User: A phenylalanine on a strand of the protein-export protein SecB, from Albidiferax ferrireducens, lies against both a strand and a helix of an 88-residue minibinder.

The target is: MTDQQAPVFQIQRVYLKEASLEQPNSPAILLEQESPTVDIQLGVNAAPVAEGVFEVTVTATVQTKIKDKTVFLVEATQAGIFEIRNLPQEQMNQIMGIACPQIVYPYLRGNVADLVQRGGFPPVHLSEINFQAMFEQQQQQQAGAGADAPQLVTQ

The starting binder is: SSSLLSLPERPPIEKDDNGKVKRLAAPFTALLGDKELEAYLYLERLDDGSIESEVEFRPSEGVTEEEFEEIKSHFEVFANILIKLLRQ

In silico complex, binder last:
Amino acid sequence: MTDQQAPVFQIQRVYLKEASLEQPNSPAILLEQESPTVDIQLGVNAAPVAEGVFEVTVTATVQTKIKDKTVFLVEATQAGIFEIRNLPQEQMNQIMGIACPQIVYPYLRGNVADLVQRGGFPPVHLSEINFQAMFEQQQQQQAGAGADAPQLVTQ
Amino acid sequence: SSSLLSLPERPPIEKDDNGKVKRLAAPFTALLGDKELEAYLYLERLDDGSIESEVEFRPSEGVTEEEFEEIKSHFEVFANILIKLLRQ
Repeated sequence: MTDQQAPVFQIQRVYLKEASLEQPNSPAILLEQESPTVDIQLGVNAAPVAEGVFEVTVTATVQTKIKDKTVFLVEATQAGIFEIRNLPQEQMNQIMGIACPQIVYPYLRGNVADLVQRGGFPPVHLSEINFQAMFEQQQQQQAGAGADAPQLVTQ
Repeated sequence: SSSLLSLPERPPIEKDDNGKVKRLAAPFTALLGDKELEAYLYLERLDDGSIESEVEFRPSEGVTEEEFEEIKSHFEVFANILIKLLRQ
């Protein structure tokens, strides 16, 4: 009879945690014929919820502007609740920083496109993301910055 | 021997004669759109040191090739970690 516990990686829930859409300069800015510029920022966060249970979030902020005035601002946070057990901490961090965001991100992409369309604009489709590369960059920053609350931040 | 209704599929860990892990059955969850699938990653270290892997879904029916490729990206990091641990 085997008595050692096998590694576990299970998804408990995926859900939209936060969503907002603002059009602070409507209706006047909708008369402008100039094409807007788009700025997209992504952030990843991981936090324990209970023993062996973690929340991983990916937040997208999409802002479009004409002449430094915002046309729309969309922010959405997609969350996943994961059970991760029976692994060394370094490997648990890799799962939370790479695998979990990879799972959550497609739902976030759909929600962002939907929010932009609900505002009356053509959808914004977030690009594919290399979460492995993001994780590695975050590790370099943490090694130089010390042991504060770790969080992946990307442009 | 034994009842199919009560038969465990595979033990979670099996060790060789030297006490090193030889076979591993690790549960994970796969997502396909709104659908959650239970899955198991089975790994075995062969006598030549190579590692074989297999993924079992529950239910197993209806997982298409396209669906499997999507699921594969979800568990690759987990699988690679387990392969490295099995080799030590």

How do they meet?

Model: The binder's second strand pairs with SecB at that residue, Phe9, while its helix covers SecB Ile95, Ala99 and Ile103. All structures and binding effects here are computed, not measured.

User: Call the best binder so far the baseline. In Glu9Lys+Ala25Leu+Ile83Val, only Ala25 starts with a contact, grazing SecB Ala6. What's the effect on binding?

Model: Strongly negative, by prediction. The variant has no reliable placement, which those sparse contacts don't explain.

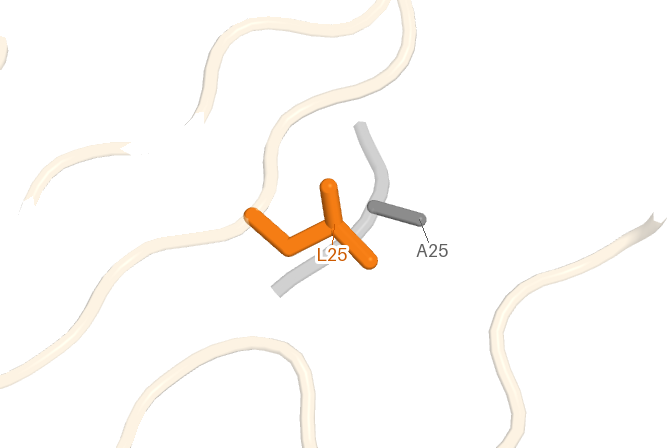
Ala25Leu, with no target residue near enough to draw; close-ups show old side chains gray, new ones orange and target residues blue. The close-ups each come from a single predicted structure, whose polar contacts are dashed; the discussion ignores those that don't recur across predictions.

User: Binder Glu36 grazes SecB Ile11 and Gln12, Ile81 contacts SecB Gln91, Gln94 and Ile95, and Leu82 meets SecB Pro7. True or false: Glu36Tyr+Ile81Asn+Leu82Phe binds less tightly than the baseline.

Model: True, as modelled, and its placement is uncertain. Small, polar asparagine may cover SecB Ile95 poorly, but its effect isn't isolated.

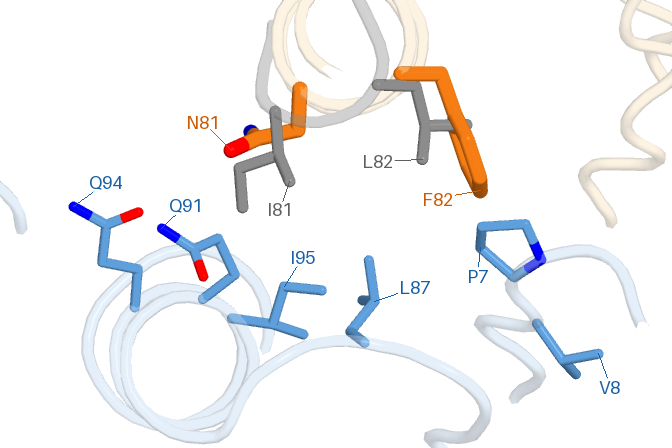
Ile81Asn+Leu82Phe overlaid on the earlier pose, near SecB Pro7, Gln94 and Ile95.

User: On the pairing strand, Phe28 touches SecB Phe9, Thr29 spans SecB Phe9 to Ile11, and Leu31 meets SecB Ile11 and Tyr107. Characterise Phe28Glu+Thr29Leu+Leu31Phe.

Model: Predicted binding is greatly impaired, with no dependable arrangement. A charge against SecB's phenylalanine is one possible cause.

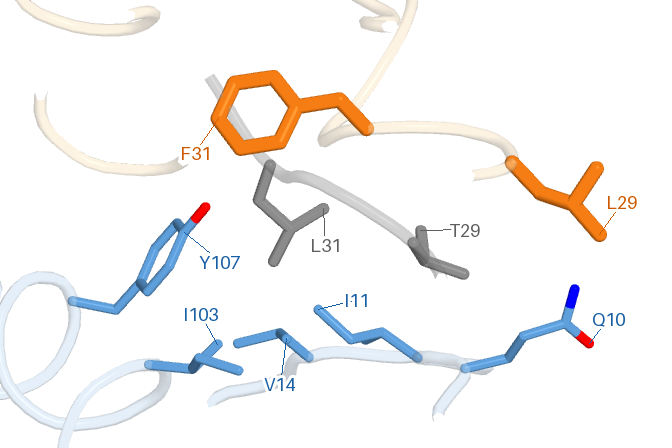
Thr29Leu+Leu31Phe overlaid on the earlier pose, near SecB Gln10, Ile11 and Tyr107.

User: Does Lys15Arg+Ala25Leu+Pro27Lys favour binding? Lys15 and Ala25 brush SecB Gln4 and Ala6 respectively; Pro27 touches SecB Val8 and bonds to its Phe9 backbone.

Model: It strongly favours predicted binding and becomes the baseline. The pose shifts, Arg15 forms a salt bridge with SecB Asp3, and Lys27 adds a backbone hydrogen bond to SecB Pro7. Proline lacks an amide hydrogen, so replacing it plausibly extends the pairing, though no mutation earns sole credit.

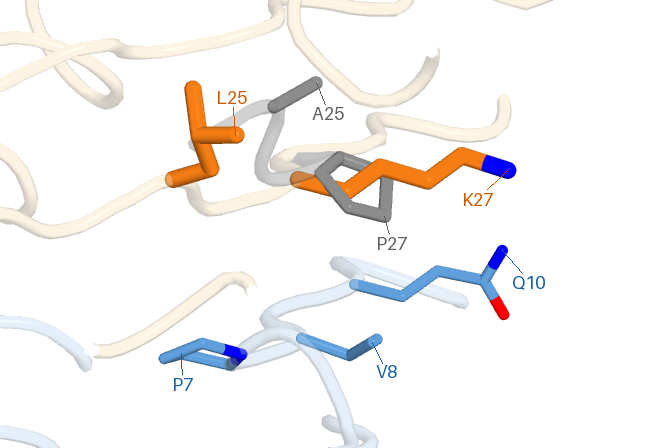
Pro27Lys+Ala25Leu beside SecB Pro7, Val8 and Gln10.

User: Leu85, on the binder's helix, rests against SecB Gln91. Describe the affinity change from Leu85Trp.

Model: Predicted affinity rises sharply, and the mutation is kept. Tryptophan retains that contact and adds SecB Leu87 and Pro88, probably because its broad ring reaches a loop that leucine cannot.

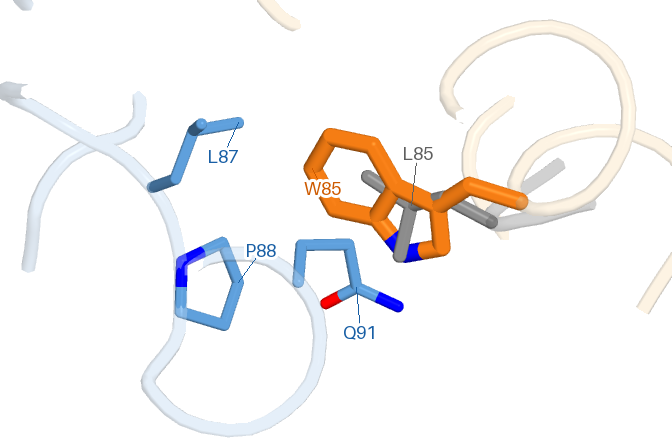
Leu85Trp beside SecB Leu87, Pro88 and Gln91.

User: Binder Pro12 lies along SecB Asp3 to Ala6. Glu70 and His74 hydrogen-bond to SecB Tyr107, and His74 also touches SecB Ile11 and Ile103. What's the effect of Pro12Arg+Glu70Arg+His74Phe?

Model: Very negative, computationally. No trustworthy pose emerges; losing both tyrosine partners may contribute.

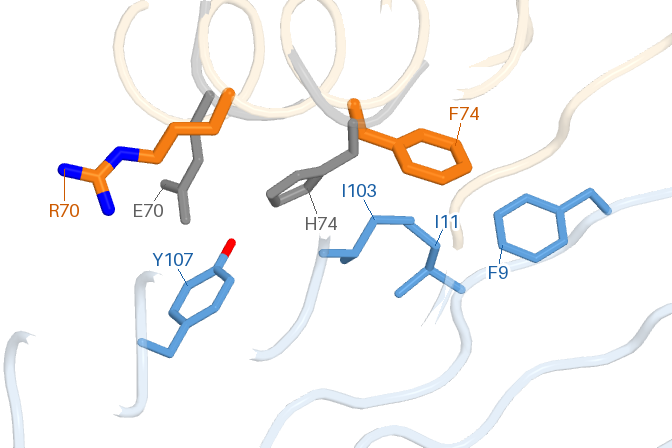
His74Phe+Glu70Arg overlaid on the earlier pose, near SecB Ile11, Ile103 and Tyr107.

User: Binder Leu24 lacks a steady contact, and Leu82 skims SecB Leu87. True or false: Leu24Met+Leu82Met weakens binding.

Model: False; predicted binding is roughly equal, so the baseline stays. Flexible Met82 settles against SecB Leu87 without evident benefit.

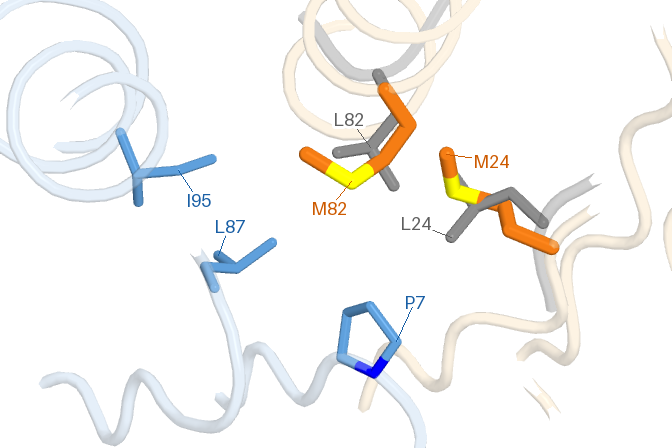
Leu82Met+Leu24Met with SecB Pro7, Leu87 and Ile95.

User: Binder Leu31 now contacts SecB Gln10 and Gln12 and pairs with its Ile11, while Trp85 covers the SecB loop. Characterise Leu31Lys+Trp85Leu.

Model: Modelled binding is severely impaired. Lys31 keeps only the backbone bond, and Leu85 touches only SecB Gln91. Undoing the tryptophan gain probably explains much of this.

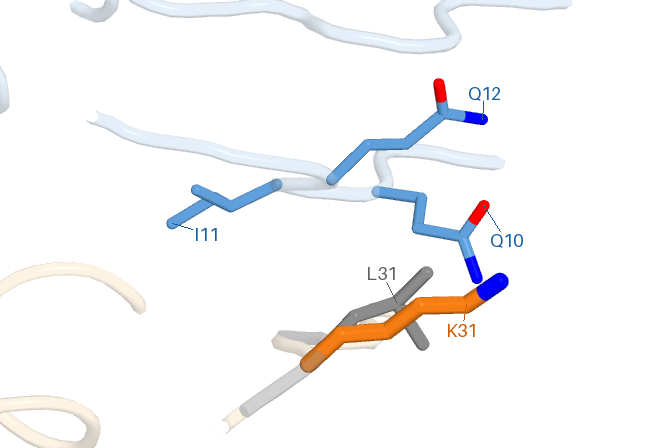
Leu31Lys beside SecB Gln10, Ile11 and Gln12.

User: Does Leu24Val+Thr29Val+Ala30Ile favour binding? Leu24 has no steady partner, Thr29 pairs with SecB Phe9 and Ile11, and Ala30 touches that isoleucine.

Model: It disfavours predicted binding. Pairing survives and Val24 reaches SecB Pro7, but contacts elsewhere with SecB Gln10 and Tyr107 are lost. Extra bulk at binder position 30 might nudge the helix.

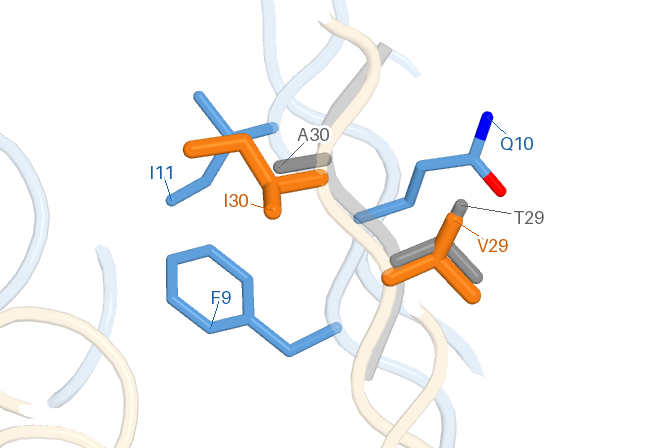
Thr29Val+Ala30Ile beside SecB Phe9, Gln10 and Ile11.

User: Lys35, on the binder's third strand, makes no lasting contact. How does Lys35Arg change affinity?

Model: Predicted affinity holds steady. Arginine keeps the charge, finds no partner either, and isn't adopted.

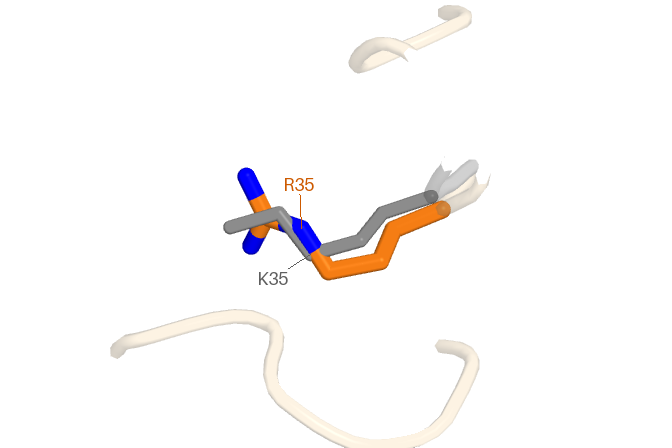
Lys35Arg, with no SecB residue close enough to draw.

User: Binder Arg15 bridges to SecB Asp3, Leu31 touches SecB Gln10 and Gln12, and Val77 meets SecB Ala99 and Gln102. What's the effect of Arg15Lys+Leu31Gln+Val77Ile?

Model: Strongly negative in the prediction. Ile77 keeps valine's contacts, but the salt bridge, binder Ile13's hold on SecB Asp3 and position 31's contact with SecB Gln10 disappear. The interface probably loosens in both places.

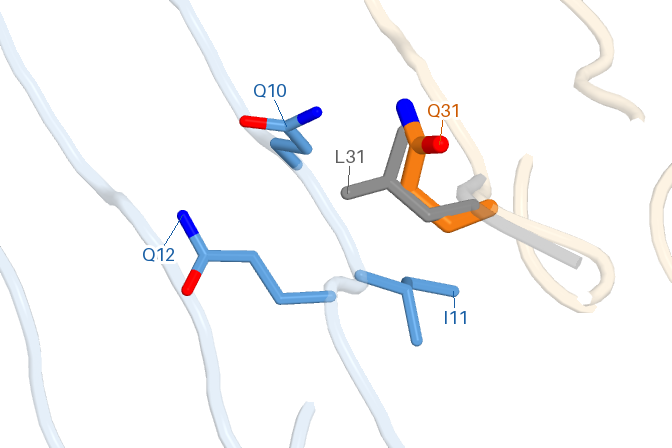
Leu31Gln beside SecB Gln10, Ile11 and Gln12.

User: Binder loop residue Leu7 has no stable contact. True or false: Leu7Phe binds less tightly.

Model: False; computed binding is about equal, and the baseline stands. Phe7 stays unengaged, and a salt bridge appearing between binder Lys84 and SecB Glu136 brings no clear gain.

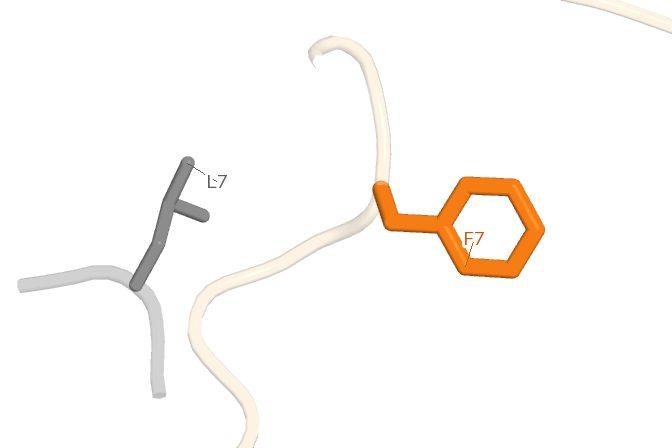
Leu7Phe, with the old binder overlaid on the new pose and no SecB residue within drawing range.

User: Binder Ala30 and Leu31 lie along SecB Gln10 to Gln12, and Ile81 against SecB Gln94, Ile95 and Ala99. Characterise Ala30Val+Leu31Gln+Ile81Lys.

Model: Expected binding is greatly impaired, with no convincing placement. Making two hydrophobic contact residues polar together may be responsible.

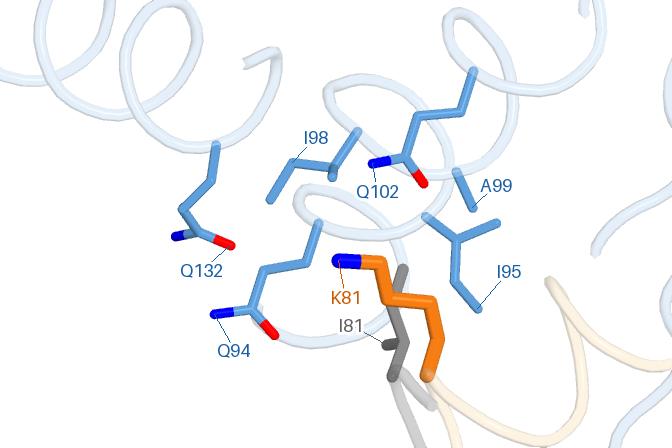
Ile81Lys near SecB Gln94, Ile95 and Ala99.

User: In the binder's helix, Ile71 lacks a steady partner and Val77 touches SecB Ala99 and Gln102. Does Ile71Ala+Val77Leu favour binding?

Model: It favours predicted binding and becomes the baseline. Leu77 also reaches SecB Ile103, which may outweigh contacts lost with SecB Ile11 and Tyr107, although Ala71 could contribute indirectly.

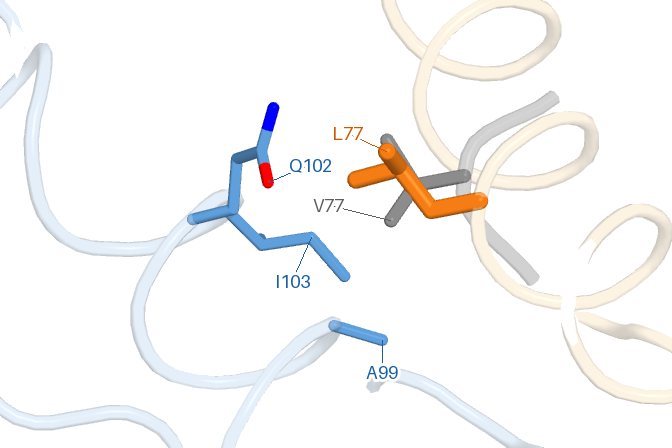
Val77Leu beside SecB Ala99, Gln102 and Ile103.

User: The binder's terminal Gln88 grazes SecB Gln91. Describe the affinity change from Gln88His.

Model: Predicted affinity stays level, so glutamine remains. Histidine makes no steady contact, suggesting that this light touch matters little.

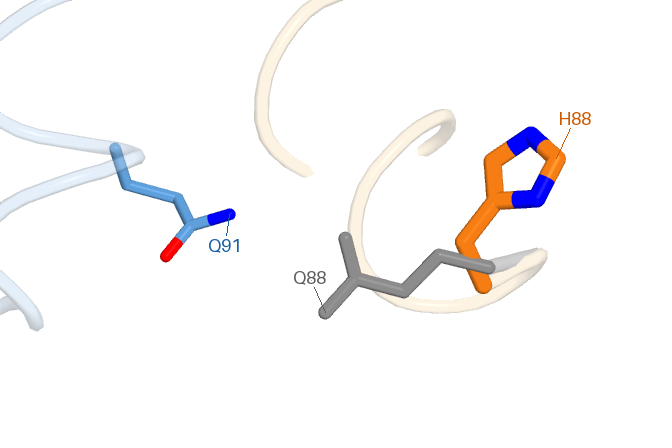
Gln88His near SecB Gln91.

User: Binder Lys27 pairs with SecB Pro7 and Phe9. What's the effect of Lys27Arg?

Model: Neutral, as modelled, and lysine stays. Both backbone bonds persist, which probably matters more than the side chain. Some contacts elsewhere drop out, including binder Arg15's salt bridge, without apparent cost.

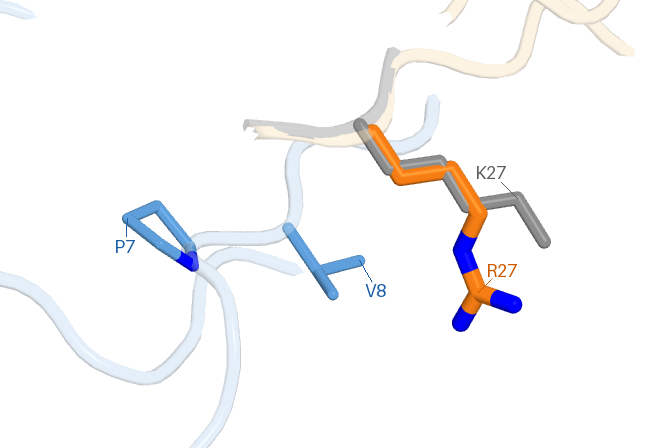
Lys27Arg beside SecB Pro7 and Val8.

User: Binder Pro12 lines SecB Asp3 to Ala6, Phe28 touches SecB Phe9 and Ile11, and Ile81 meets SecB Gln94 and Ile95. True or false: Pro12Met+Phe28Leu+Ile81Arg weakens binding.

Model: False; predicted binding is similar, leaving the baseline unchanged. Leu28 only grazes SecB Phe9, but Met12 gains a backbone bond to SecB Asp3. Arg81 hydrogen-bonds to SecB Gln94 and Gln132 while lying against its Ile95, Ile98 and Ala99. Gains and losses may cancel.

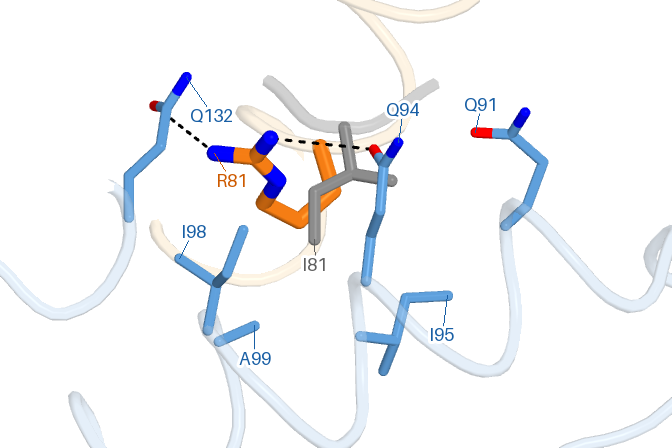
Ile81Arg among SecB Gln94, Ile95, Ile98, Ala99 and Gln132.

User: Which design is best overall?

Model: The one carrying Lys15Arg+Ala25Leu+Pro27Lys+Ile71Ala+Val77Leu+Leu85Trp, predicted to bind far better than the start through a confidently modelled interface.

Its sequence is: SSSLLSLPERPPIERDDNGKVKRLLAKFTALLGDKELEAYLYLERLDDGSIESEVEFRPSEGVTEEEFEEAKSHFELFANILIKWLRQ

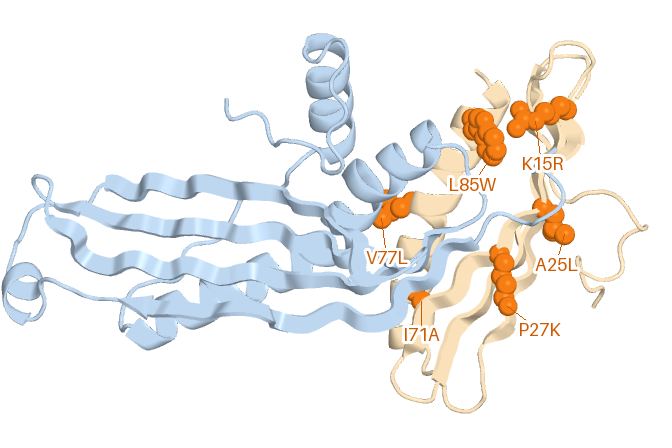
The final complex, with SecB pale blue, the binder pale orange and side chains that differ from the start as orange spheres.

User: What does SecB want from a binder?

Model: The predictions favour a strand whose positions 27, 29 and 31 pair with the backbone of SecB Pro7, Phe9 and Ile11. Lysine and arginine serve alike at 27, presumably because both supply the amide hydrogen that proline lacks. Binder Pro12, Ile13 and Arg15 hold SecB's N-terminal segment, though the salt bridge appears dispensable.

On the binder's helix, they favour hydrophobic reach. Tryptophan at 85, against SecB Leu87 and Pro88, has the clearest support, followed by leucine at 77, reaching SecB Ile103. Binder Phe78 and Ile81 cover SecB Ile95, and arginine is tolerated at 81 in one combination.

The predictions disfavour variants that replace binder Leu31, enlarge Ala30, put glutamate at 28, put asparagine or lysine at 81, or replace Glu70 and His74 together, although each warning comes from combined mutations. Substitutions at peripheral binder positions 7, 35 and 88 bring no predicted gain.